The target is large ribosomal subunit protein bL17.

Target sequence: MRHNKSGRRLGRKPDHRQHMMQNMVTSFFEHERIITTVTRAKELRKLIDKMITLGKRGDLHARRQVLRVIHDQNIVVKLFEMIAPRYTNRPGGYTRIIKLENRQGDNAPMAVIELVEEGFEAKQKDDTDTSAEVVAEKTADSATA

Starting minibinder sequence: QEEEEELEKLKRLFREYEEEYERLEREAEREEDPEIAQQLKEKLKKVQSKMIRVYEKMEEAKRREKERQHQQ

Computed backbone of the complex, before any changes:
Amino acid sequence: MRHNKSGRRLGRKPDHRQHMMQNMVTSFFEHERIITTVTRAKELRKLIDKMITLGKRGDLHARRQVLRVIHDQNIVVKLFEMIAPRYTNRPGGYTRIIKLENRQGDNAPMAVIELVEEGFEAKQKDDTDTSAEVVAEKTADSATA
Amino acid sequence: QEEEEELEKLKRLFREYEEEYERLEREAEREEDPEIAQQLKEKLKKVQSKMIRVYEKMEEAKRREKERQHQQ
């Protein structure tokens, strides 16, 4: 009976899928975007947002939780020291998903999931400009009409 | 124009990498040998990196086209 539990290799099937998800999260933080199916992007978003939230905390407990998902220490350093600090002023929603053309092989709906630009603060400065531009946006609609 | 030809070449290359990724993903899904599965995961990682690079070049080409139209 014990061999059935060992022989089933419960870690094999979950480990395989977990390793793929972990690798994709790692690649995401390496490149700050990843291309995948829409369904997979939505799954990854949950993990990615969690990792960034942990990175913003920066404590030992947070680091231990991240290390369960991201095993590449260079990427963990990047997350805690470069990526997460970008989002100090953002409570969540660190990624966006952009739909692409369907993949030709299986016609799967494809997407890019990428980090929202930290330039949100820069866009806020352009928002001072853009406060005038918001008026201009309304004016542009009128001009189109 | 030259930029439109570049974008079409990039789109073709992107589709090639997408198809390669799909094939490797199906192979990894069927693979029960952990050592071979690990090799497939490494290949998937490399193809993903290539897809991202092509995507970034496509976005750059689109940006150059937009700037050209803006200055016109």

All structures and binding effects described here are computed, and would need experiments to confirm them.

## Mutant 1: R15->Y

What does R15->Y, in the binder's first helix, do to binding?

Prediction: Computed binding is about the same, so the starting design stays. R15 rests against target Q104, whereas Y15 hydrogen-bonds to target E101, and binder E25 gains contact with target M20. The exchange appears to be roughly even.

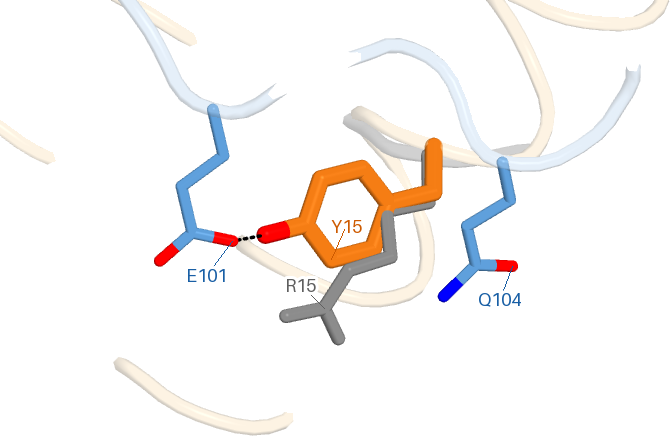
R15->Y near target E101 and Q104, with the old side chain gray, the new one orange and target residues blue. Only one of the repeated predictions is pictured each time, with dashes for its possible hydrogen bonds; some don't hold up in repeat predictions, and the text doesn't count them.

## Mutant 2: Q48->I

How does the binder respond to Q48->I in its second helix?

Prediction: Predicted affinity falls sharply, and Q48 stays. Glutamine lies against target I34 and I35 and hydrogen-bonds to the I35 backbone. Isoleucine's side chain cannot make that bond, a plausible cause, although the mutant cannot be placed reliably on the target.

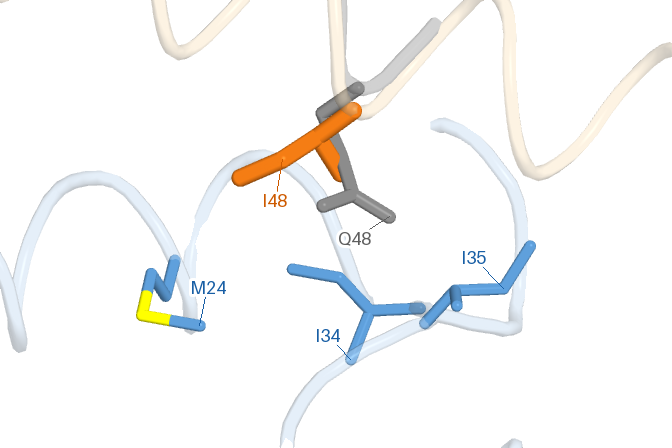
Q48->I laid onto the earlier design's pose, beside target M24, I34 and I35.

## Mutant 3: A28->E

What follows from adding a charge late in the first helix with A28->E?

Prediction: The substitution is predicted to be tolerated, without a gain, and is not kept. A backbone hydrogen bond links A28 with target H16, while E28 only grazes target H16 and M20. That bond seems to contribute little.

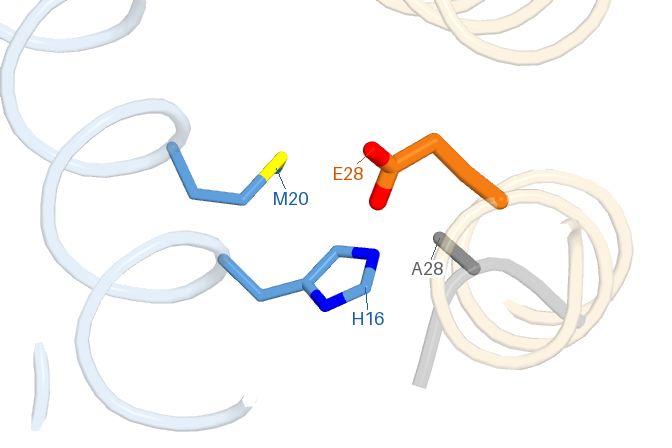
A28->E beside target H16 and M20.

## Mutant 4: E25->L

What happens when E25->L removes a charge from the first helix?

Prediction: Predicted binding is weaker, so E25 stays. Its salt bridge with target R40 disappears, and leucine only skims target M20 and R40. The binder moves, and its E18 and E22 lose contact with target R103, suggesting that the bridge helps position this helix.

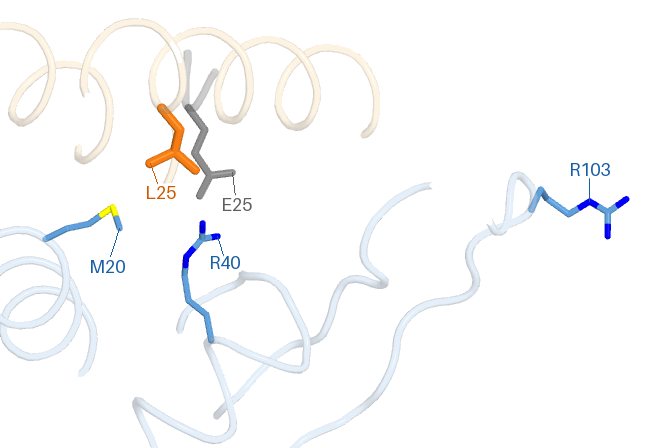
E25->L with target M20, R40 and R103.

## Mutant 5: P34->R, L44->Q, E56->V

How do P34->R, L44->Q and E56->V, all in the second helix, fare together?

Prediction: Computed binding goes down, and none is kept. Q44 loses leucine's contact with target M20, while V56 still touches target R33 but cannot form glutamate's salt bridge. Position 34 has no lasting contact either way. Either loss could matter, but their effects cannot be separated.

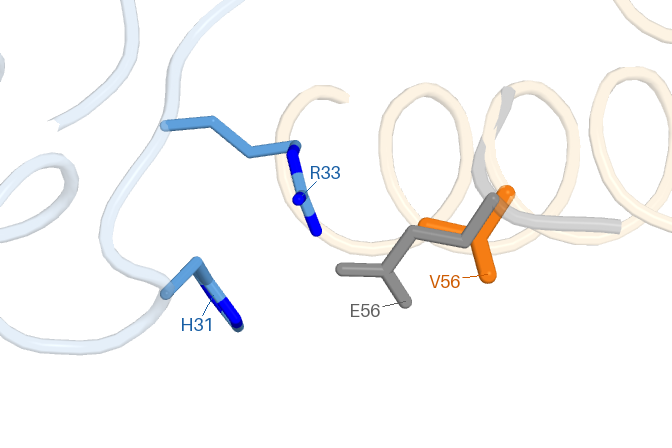
E56->V beside target H31 and R33.

## Mutant 6: K41->M

What is the effect of K41->M in the second helix?

Prediction: Predicted affinity rises, making this the best design so far. Lysine only brushes target H16, H19, M20 and N23, whereas methionine settles against H16, H19 and M20. Binder E25 also gains contact with target M20. A flexible, uncharged side chain probably suits these rings and the methionine because it covers them without burying a charge.

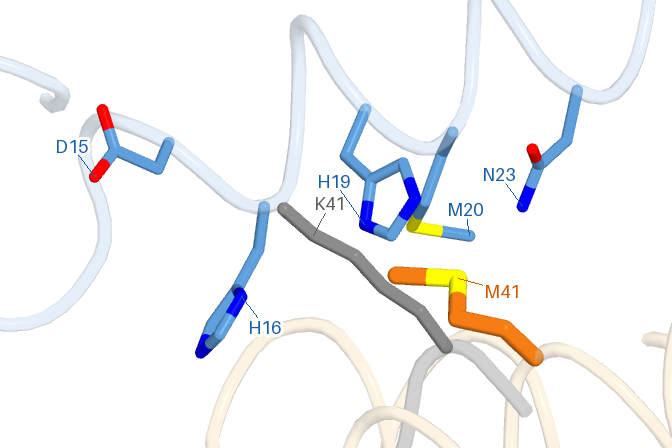
K41->M with target D15, H16, H19, M20 and N23.

## Mutant 7: R15->P, E18->L, Y21->F

With M41 in place, what do R15->P, E18->L and Y21->F do in the first helix?

Prediction: The set is predicted to be severely damaging and is dropped. P15 loses contact with target Q104, and position 18 trades target R103 for M110 as the binder repositions. Position 21 remains at the fringe of target M24. Proline may disrupt the helix, though this mutant does not isolate it.

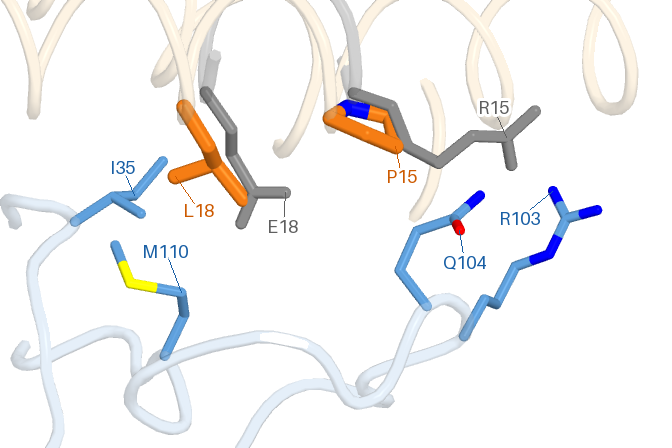
E18->L and R15->P with target I35, R103, Q104 and M110.

## Mutant 8: A28->F, E29->Y, Q48->N

What results from A28->F and E29->Y in the first helix, with Q48->N in the second?

Prediction: Predicted affinity holds level, and the set is not adopted. In an altered pose, F28 covers target H16, H19 and M20, where alanine hardly reaches H16. Position 29 leaves target M20 for H16 and a hydrogen bond to R40. N48 preserves the bond to the target I35 backbone, supporting the idea that an amide matters there. The added contacts bring no clear net benefit.

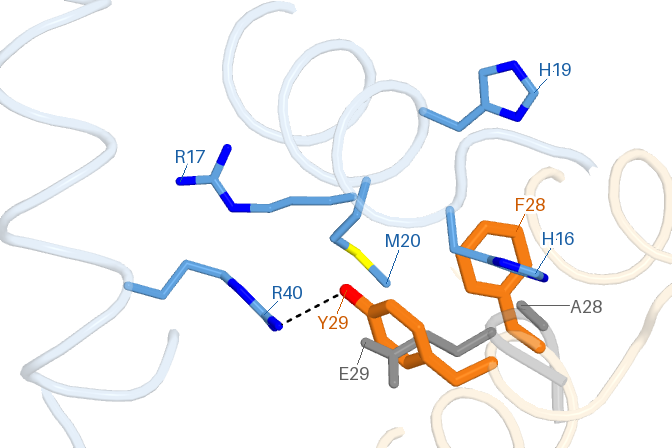
E29->Y and A28->F with target H16, R17, H19, M20 and R40.

## Mutant 9: E19->T, M41->N, E56->W

How does binding change with E19->T in the first helix and M41->N and E56->W in the second?

Prediction: Predicted binding is much weaker, and all are discarded. The short, polar N41 gives up methionine's close fit against target H16, H19 and M20. W56 touches target R33 without the salt bridge, and T19 loses a faint contact with target Q104. Mutant 6 makes position 41 a likely contributor.

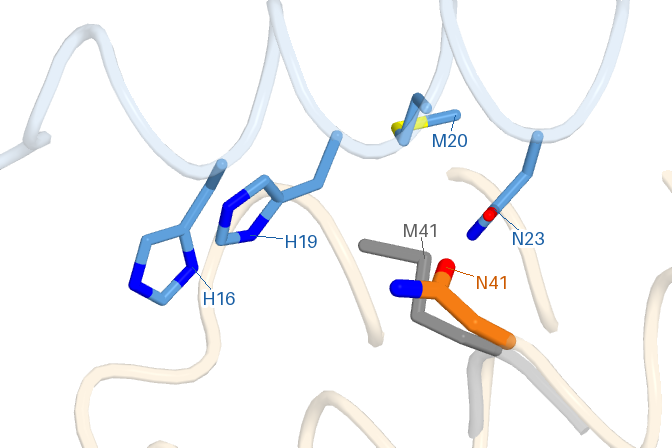
M41->N beside target H16, H19, M20 and N23.

## Mutant 10: Q48->L, Y55->M, K66->L

What do the second-helix substitutions Q48->L, Y55->M and K66->L do?

Prediction: Computed binding goes down steeply, so none carries forward. The mutant has no reliable placement on the target. It removes both the amide that bonds to the target I35 backbone and the ring lying against target R33, I35 and V112, while K66 has no stable contact to lose. The result echoes Q48->I, but Y55->M may share responsibility.

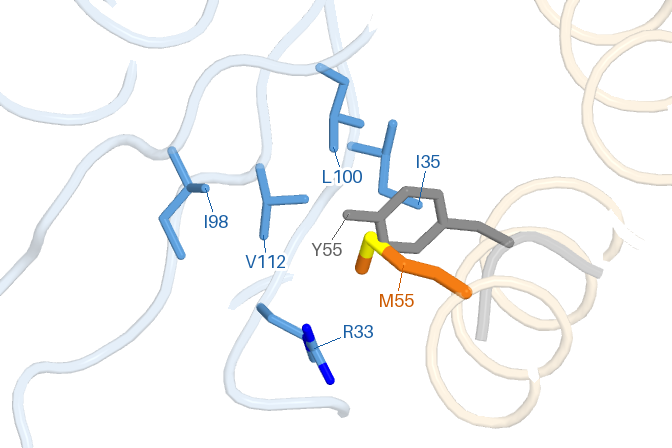
Y55->M with target R33, I35, I98, L100 and V112.

## Mutant 11: E25->V

How does a small, branched side chain, E25->V, fare in the first helix?

Prediction: Predicted affinity decreases, and E25 is retained. Valine keeps the contact with target M20 but loses the salt bridge to target R40. As with leucine, the binder moves and its E18 and E22 part from target R103. Hydrophobic contact apparently cannot replace the charge pair.

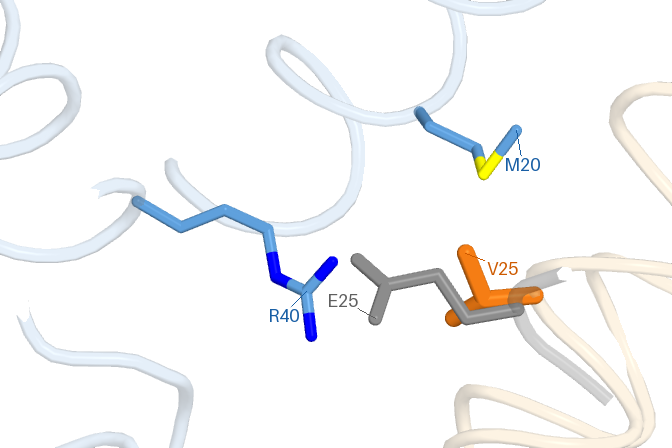
E25->V beside target M20 and R40.

## Mutant 12: K66->I

Does K66->I, near the end of the second helix, alter binding?

Prediction: Computed binding is essentially unchanged, and K66 stays. Neither side chain holds a lasting contact with the target, which probably explains the indifference. A new contact between binder A37 and target H16 makes no evident difference.

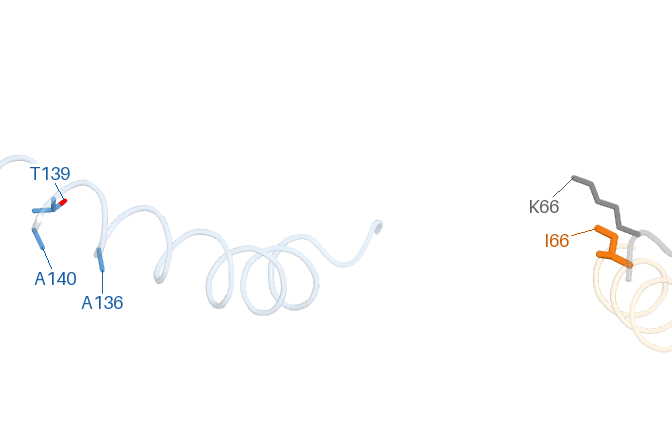
K66->I with target A136, T139 and A140.

## Mutant 13: E22->D, A28->F, E29->Y

What happens when A28->F and E29->Y are combined with E22->D, all in the first helix?

Prediction: Predicted affinity increases, and all three join M41 in the best design so far. F28 spreads over target H16, H19 and M20, with a backbone hydrogen bond to H16. Position 29 moves from target M20 to H16 and R17, and binder M41 also reaches target N23. The shorter D22 keeps the salt bridge to target R103 and no longer presses against target D106, though the like charges remain close.

The rings plausibly extend the patch around binder M41. However, mutant 8 carries them without a gain, so D22 may help here, or N48 may offset their benefit there.

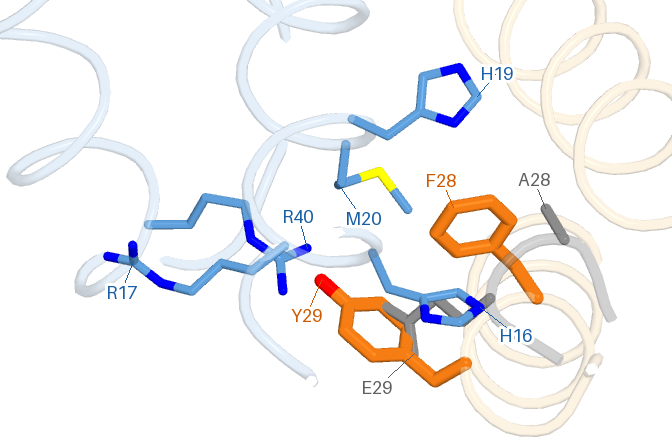
E29->Y and A28->F beside target H16, R17, H19, M20 and R40.

## Mutant 14: R15->Y

What does the first-helix substitution R15->Y do on this new background?

Prediction: It is again predicted to be tolerated, with no advantage, and R15 stays. Tyrosine now keeps the contact with target Q104 while hydrogen-bonding to target E101. The extra bond may merely replace bonds to water.

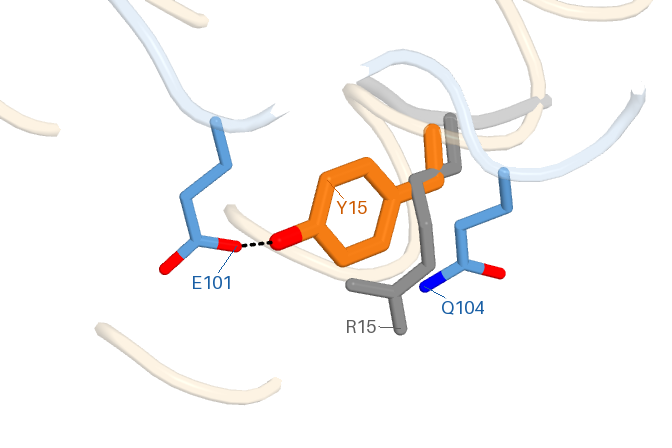
R15->Y beside target E101 and Q104.

## Mutant 15: A37->M

What comes of lengthening a second-helix side chain with A37->M?

Prediction: Predicted affinity hardly moves, so A37 remains. Methionine reaches target H16, where alanine has no stable contact, and binder M41, L44 and K45 add contacts around target M20 and N23. The contacts do not explain why no gain follows.

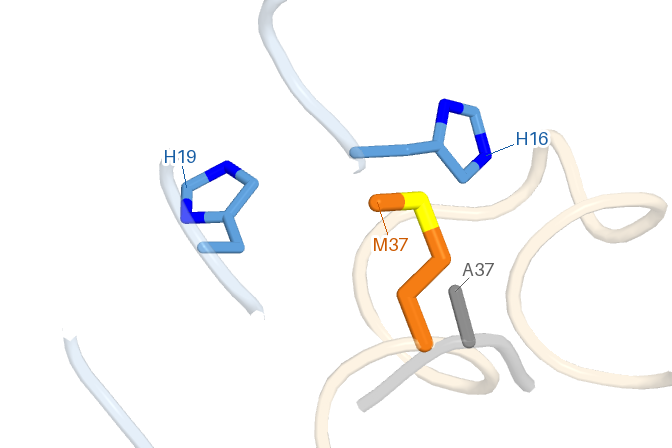
A37->M with target H16 and H19.

## Mutant 16: E32->D, E56->L, E59->R

How do E32->D in the loop and E56->L and E59->R in the second helix combine?

Prediction: Predicted binding is comparable, and the best design so far stands. L56 loses the salt bridge to target R33, while R59 gains one to target E114 but sits near the like charge of R33. Position 32 swaps a glancing contact with target G7 for one with K13. The binder also moves, and gains and losses may cancel.

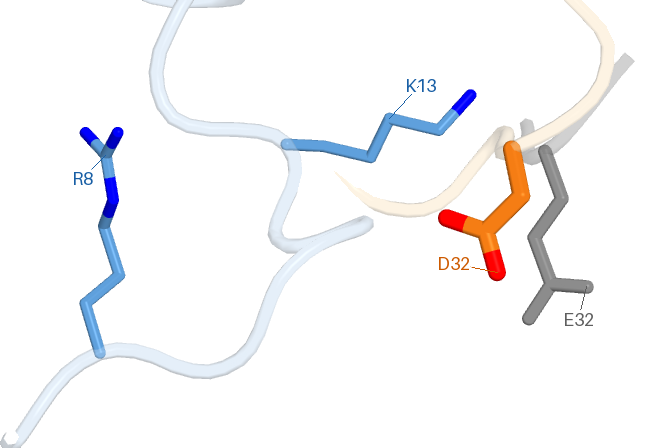
E32->D near target R8 and K13.

## Mutant 17: E25->I, Y29->L, K66->Y

What is the outcome of E25->I and Y29->L in the first helix, with K66->Y in the second?

Prediction: Predicted affinity falls, and the set is dropped. I25 touches target M20 but cannot pair with R40, and binder D22 slips from its contact with target R103. L29 still meets target H16 and R17, and position 66 remains unengaged. The resemblance to E25->L and E25->V points toward the lost salt bridge.

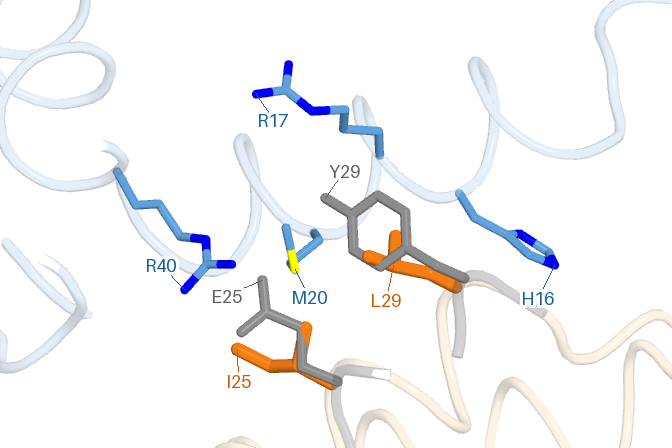
Y29->L and E25->I with target H16, R17, M20 and R40.

## Mutant 18: F28->L, Q38->N, I52->R

How does the binder fare with F28->L in the first helix and Q38->N and I52->R in the second?

Prediction: The combination is predicted to be highly damaging and is not kept. L28 and N38 both lose touch with target H19. R52 hydrogen-bonds to target H31 but gives up isoleucine's contacts with target R33 and I34, and binder S49 loses its bond to H31 as the pose changes. A long cation may fit poorly beside target R33, although any of the substitutions could contribute.

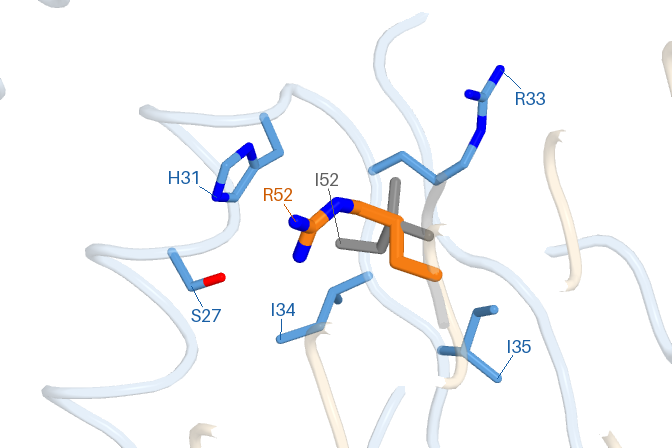
I52->R with target S27, H31, R33, I34 and I35.

## Mutant 19: F14->M, D33->Q, K45->R

What follows from F14->M in the first helix, D33->Q in the loop and K45->R in the second helix?

Prediction: Computed binding stays about level, and none is adopted. M14 keeps the contact with target I35, and binder position 33 remains unengaged. Where lysine makes only faint contacts, R45 lies against target N23 and T26 and forms salt bridges with target E30 and D72. The cost of stripping water from these charges may offset their pairing.

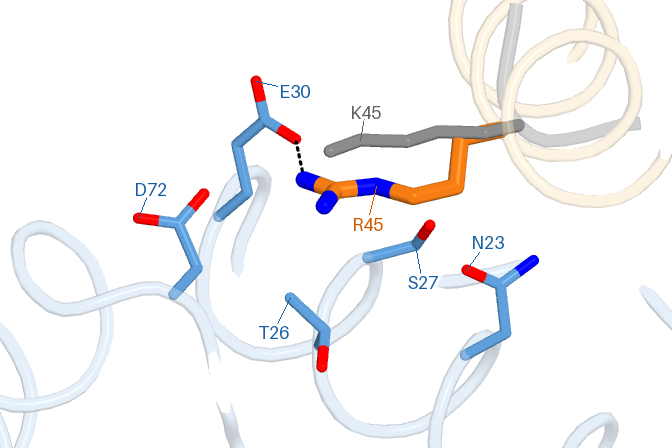
K45->R with target N23, T26, S27, E30 and D72.

## What this target wants

The best design overall is mutant 13, which carries E22->D, A28->F, E29->Y and K41->M. Its predicted binding is stronger than that of the starting design, and its interface is modelled with confidence.

Final sequence: QEEEEELEKLKRLFREYEEEYDRLEREFYREEDPEIAQQLMEKLKKVQSKMIRVYEKMEEAKRREKERQHQQ

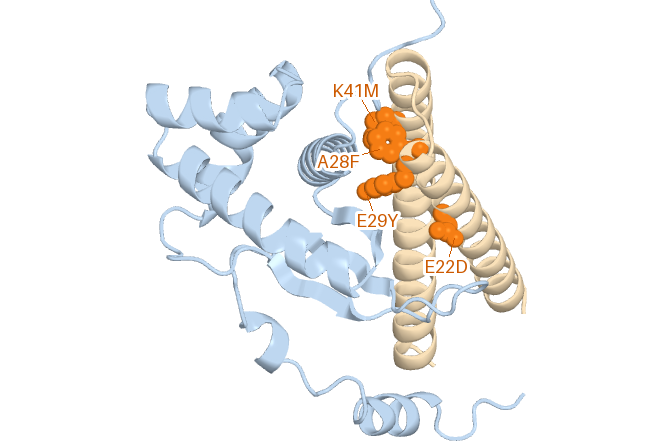
The final complex, with the target pale blue, the binder pale orange and side chains that differ from the start as orange spheres.

The predictions favor nonpolar cover over target H16, H19 and M20. Methionine at binder position 41 has the clearest support, while aromatic rings at 28 and 29 are favored as a set with D22. They also favor acidic side chains at binder 25 and 22, facing target R40 and R103 respectively.

Along the target strand from R33 to I35, the predictions favor an amide at binder 48 that can hydrogen-bond to the backbone. Beside it, the binder's hydrophobic I52 and aromatic Y55 appear worth preserving, though that evidence comes from combined substitutions. Binder E56 pairs with target R33, but can be replaced in at least one combination.

The predictions argue against aliphatic replacements at binder 25 or 48 and, less certainly, against proline within the first helix, a short polar residue at 41 or arginine at 52. Extra contacts from binder 15, 37 or 45 bring no clear rise in predicted affinity.